User: How can a binder cover a greasy patch of helices when the rim of that patch is polar and positively charged? My target is the transcriptional repressor SdpR, and my starting design is an 86-residue minibinder.

Target: MQYKVKMNDVFKAMNDPVRREILKLLRQGDMTAGEISARFDMTAPSISHHLDKLKRAGLVTTIKKGQFVLYSINTTIINDLLEYILTLKK

Starting binder: PSEADLEEIKRELVEEAAAATDDPLLKRFARQVARRYGEILEGQAHNDGMPLEELLEDKDGFVFAVAFFFEEEEDREIAKESLRQQ

Expert: It has to bury nonpolar surface while leaving the rim's polar groups with partners or access to water. The structures and outcomes discussed here are all computed, and none is a laboratory measurement.

User: What does R36M do in the first round?

Expert: It is predicted to impair binding severely. On binder helix 2, arginine rests against target L88, while methionine also reaches M7 and I85. Elsewhere, binder A65 loses target L81 and binder I78 loses target L86, which may outweigh that gain. The starting design remains the current lead.

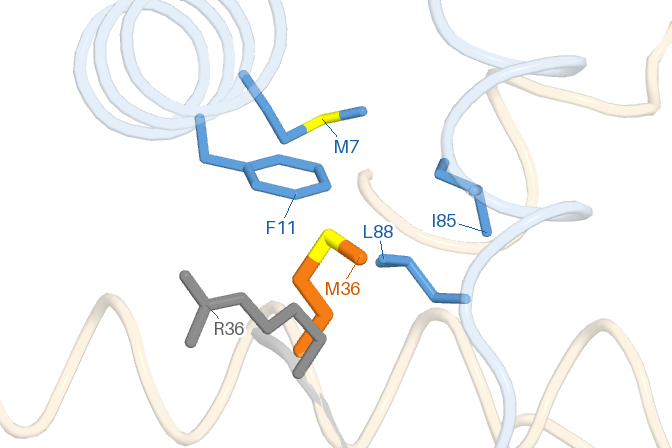
R36M near target M7, F11, I85 and L88, with the old binder overlaid on the new pose, the old side chain gray, the new one orange and target residues blue. Only one of the repeated predictions is pictured each time, with dashes for its possible hydrogen bonds; the description keeps to bonds found in a majority of the models.

User: And V33M+F62N?

Expert: Predicted binding is far weaker. In the current lead, V33 on helix 2 meets target I85, L88 and K89, and F62 on helix 3 meets target F11 and L88. The variant cannot be placed reliably. Losing an aromatic ring on a nonpolar surface is a plausible cause, but neither substitution is tested alone.

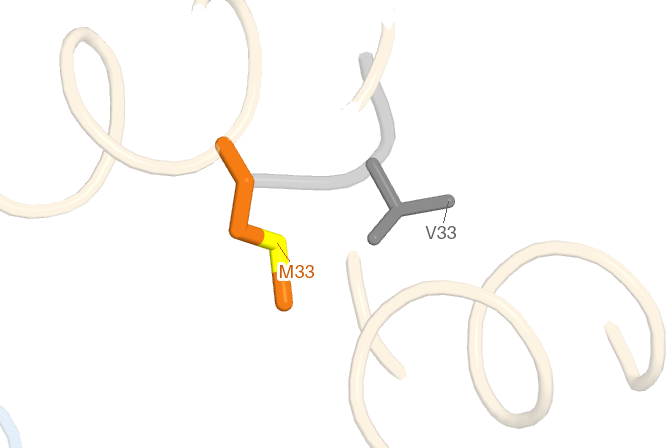
V33M, with the old binder overlaid on the new pose and no target residue near enough to draw.

User: What about F64G?

Expert: This is predicted to improve binding, and it becomes the current lead. The helix 3 phenylalanine lies against target M14, R20, L23 and K24, whereas glycine only grazes R20. Binder E54 gains a salt bridge to target K12 and binder D58 a hydrogen bond to target N8, although binder F68 loses target I73 and binder E71 its bridge to target R27. Removing the ring may let the helix settle differently.

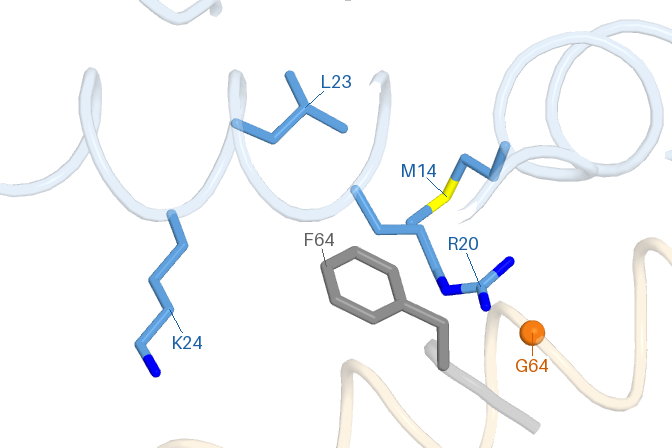
F64G with target M14, R20, L23 and K24.

User: How does F69I+L83M fare?

Expert: Predicted binding is stronger, so both carry forward. On helix 3, isoleucine keeps target L82 and I85 but gives up L86. On helix 4, methionine lies against target K89, which leucine only brushes. Binder A65 also gains contact with target M14, and binder E72 with target R27. The credit belongs to the pair.

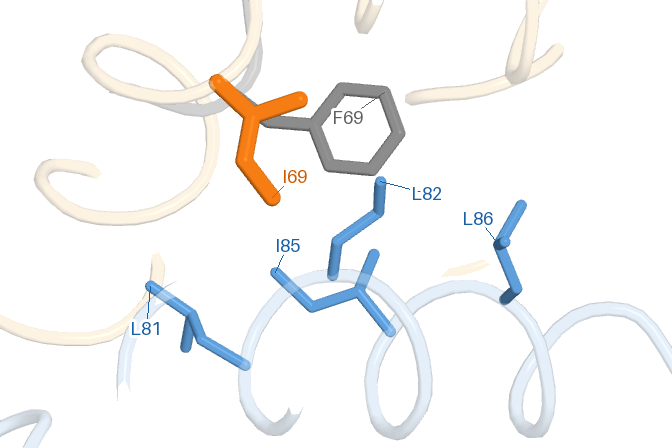
F69I with target L81, L82, I85 and L86.

User: What happens with E71D?

Expert: Predicted binding is essentially unchanged. Either acid at this helix 3 position forms a salt bridge with target K24, so length seems to matter little. E71 stays.

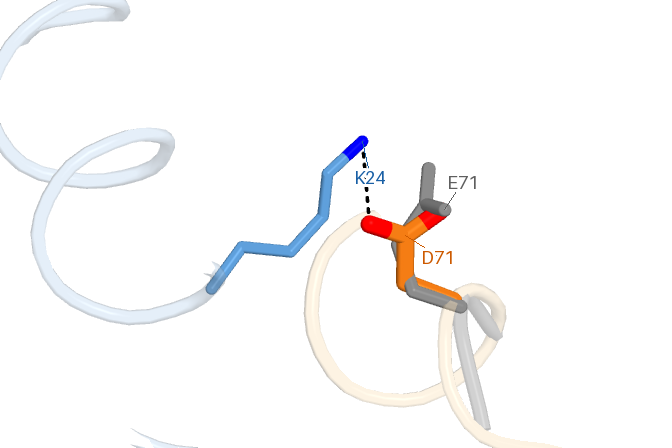
E71D beside target K24.

User: And A65S?

Expert: Serine is predicted to improve binding and joins the current lead. Like alanine, it touches target F11 and L81 from helix 3, but it drops M14. No new hydrogen bond to the target appears, and the contacts do not explain the gain.

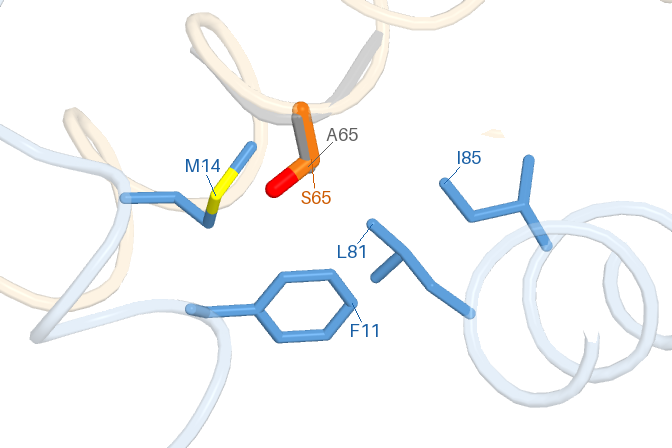
A65S with target F11, M14, L81 and I85.

User: What does E54V do?

Expert: It makes predicted binding much weaker. The helix 3 glutamate lies along target K12 and pairs with its charge. Valine cannot form that salt bridge, a likely reason for the loss, though the variant has no dependable pose to inspect.

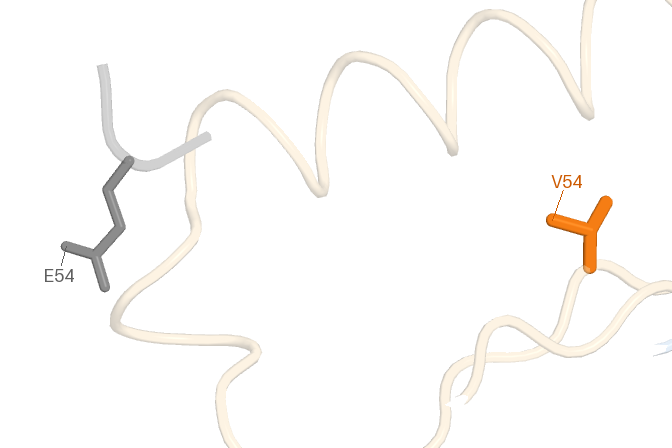
E54V, with the old binder overlaid on the new pose and no target residue within drawing range.

User: How about I69L?

Expert: It is predicted to impair binding sharply. Isoleucine meets target L82 and I85, but leucine meets F11 in a shifted pose. Despite new hydrogen bonds to target N15, binder F29 loses target L86 and K89, and binder Q32 loses its hydrogen bond to the target K89 backbone. Since the side chains are isomers, shape probably matters here.

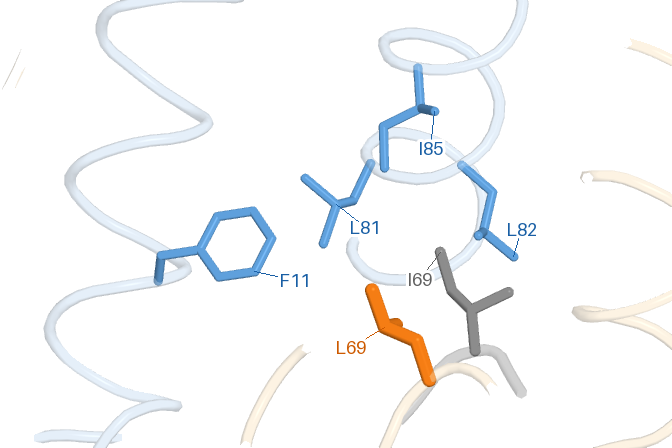
I69L with target F11, L81, L82 and I85.

User: And R36Y?

Expert: Predicted binding is far weaker. Tyrosine keeps arginine's contact with target L88, adds K4, M7 and Y84, and hydrogen-bonds to the K4 backbone. However, the binder moves: its F29 and Q32 lose interactions with target K89, and its V33 leaves target L88. The ring's new contacts seem to come at the expense of established ones.

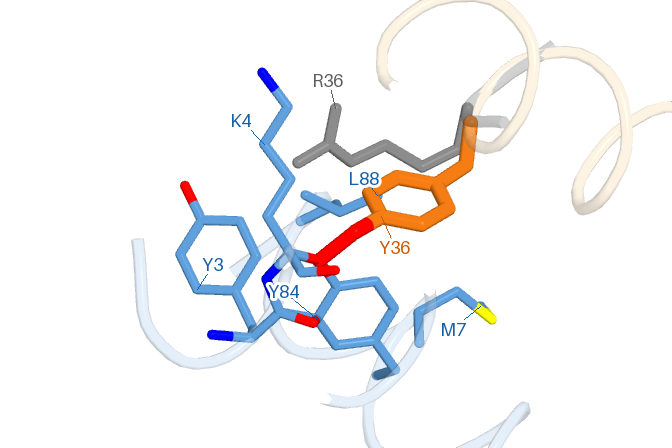
R36Y near target Y3, K4, M7, Y84 and L88, with the old binder overlaid on the new pose.

User: What comes of D58L?

Expert: Predicted binding is stronger, making this the current lead. On helix 3, aspartate hydrogen-bonds to target N8, while leucine nestles against N8 and K12. Binder Y37 and Q44 also lose hydrogen bonds to target N8. Exposed hydrogen bonds compete with water, so covering this surface may be worth more.

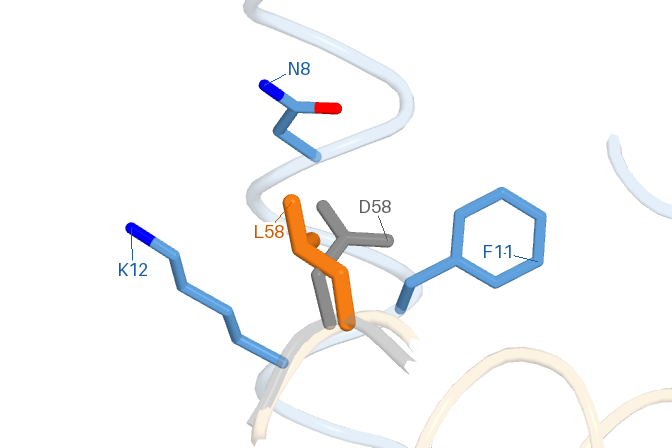
D58L with target N8, F11 and K12.

User: What about V33I?

Expert: It leaves predicted binding about level. Isoleucine retains target I85 and L88 but not K89, suggesting that the nonpolar contacts suffice at this position. V33 stays.

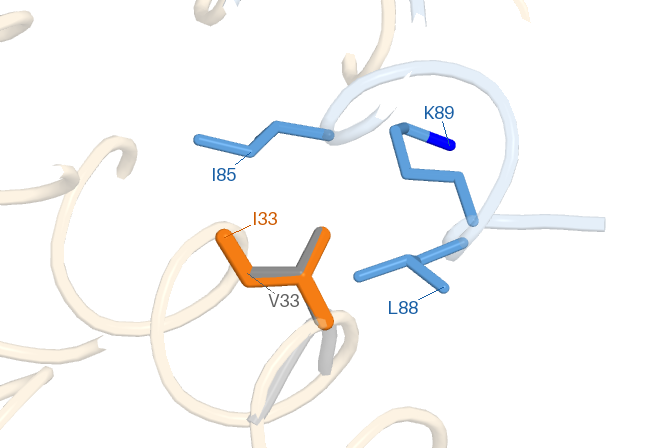
V33I with target I85, L88 and K89.

User: And D48L?

Expert: No real change in binding is predicted. Neither side chain at this helix 2 position touches the target consistently. Binder I40 picks up target K4 and binder E71 a salt bridge to target K24, without evident benefit, so D48 stays.

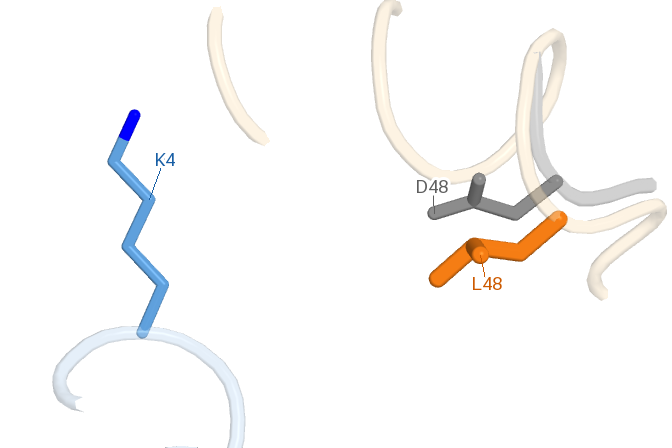
D48L with target K4.

User: How does the round with G61N+F68L go?

Expert: The pair is predicted to impair binding greatly. On helix 3, glycine skims target F11, M14 and N15, while asparagine presses on F11. Binder F68 spans target M14, L23, K24, R27 and I78, but leucine reaches only M14 and L23. Binder E54 and L58 also lose target K12. Crowding at 61, lost coverage at 68, or both could be responsible.

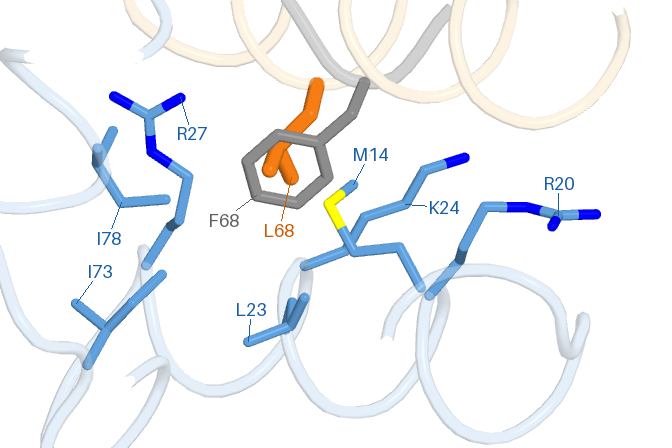
F68L with target M14, R20, L23, K24, R27, I73 and I78.

User: What does L58M do?

Expert: Predicted binding holds steady. Methionine keeps target N8 and K12 and adds F11, so either nonpolar chain appears to suit this spot. The current lead keeps leucine.

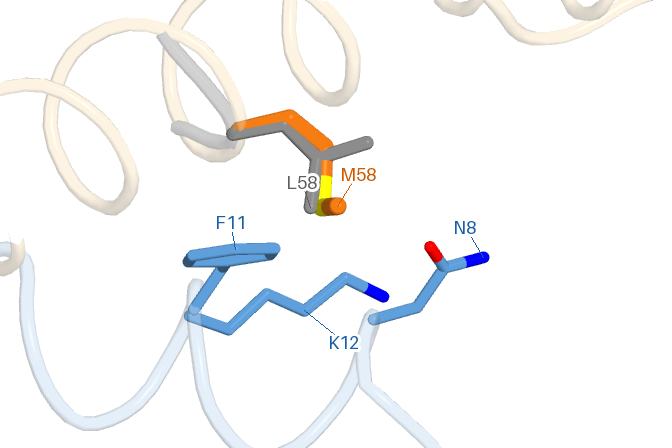
L58M with target N8, F11 and K12.

User: And R36I+D60S?

Expert: Together they make little difference to predicted binding, and neither is kept. Isoleucine meets target L88 as arginine does, while serine on helix 3 loosens aspartate's contact with target N15. In this combination, at least, binder position 36 does not seem to need a charge.

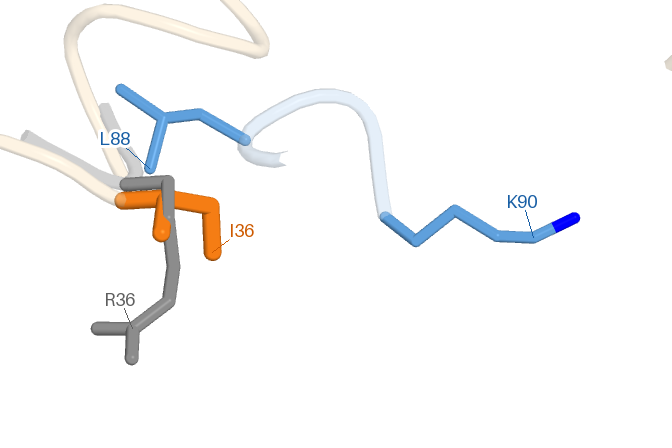
R36I with target L88 and K90.

User: What about F68R?

Expert: Predicted binding is weaker. Arginine keeps target M14 and I78 but loses L23, K24 and R27, even as binder V66 gains target I85. A positive charge is probably unwelcome beside the target's lysine and arginine, whose carbon chains a ring can cover.

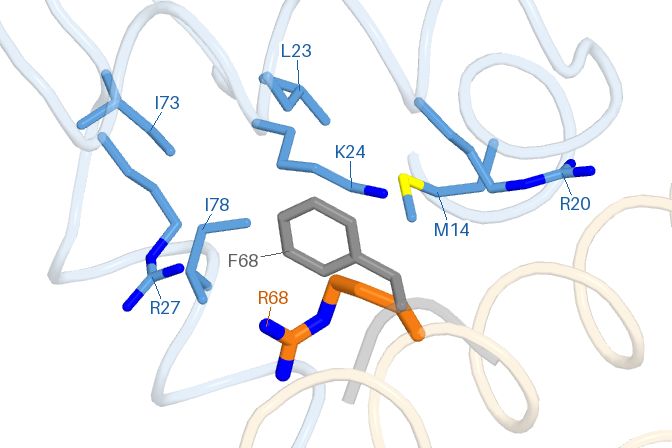
F68R with target M14, R20, L23, K24, R27, I73 and I78.

User: Which design is best overall?

Expert: The one carrying D58L+F64G+A65S+F69I+L83M, which has a confidently modelled interface and far stronger predicted binding than the start.

Its sequence: PSEADLEEIKRELVEEAAAATDDPLLKRFARQVARRYGEILEGQAHNDGMPLEELLELKDGFVGSVAFIFEEEEDREIAKESMRQQ

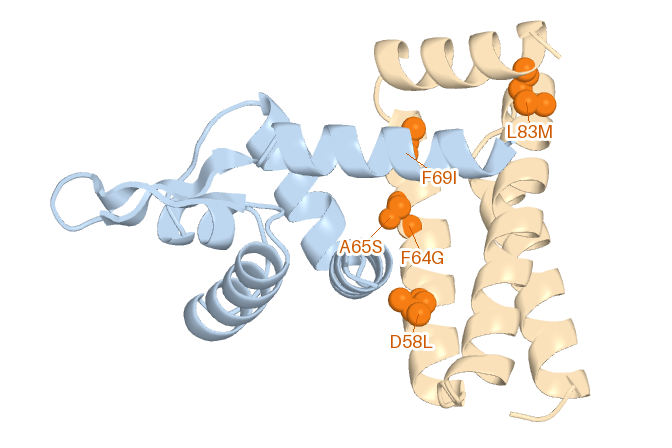
The final complex, with the target pale blue, the binder pale orange and side chains that differ from the start as orange spheres.

User: So what does this target want from a binder?

Expert: The predictions favor a nonpolar center. Binder Y37 and F62 place aromatic rings on target F11 and L88, while binder F29, V33, I69, I78 and M83 cover the target helix from L82 to K89. On the binder, position 68 suits a broad, uncharged ring, 69 prefers isoleucine to leucine, and 33 accepts valine or isoleucine. Small residues are favored nearby, glycine at 64 and serine at 65, with leucine or methionine at 58.

At the rim, the favored design sets acids against the target's positive charges: binder E54 pairs with target K12, and binder E72 and D75 with target R27. Binder Q32 adds a hydrogen bond to the target K89 backbone.

The predictions argue against giving the binder valine at 54, arginine at 68, or methionine or tyrosine at 36, and against the pairs V33M+F62N and G61N+F68L. They favor the fit of the whole interface over extra contacts for any one side chain.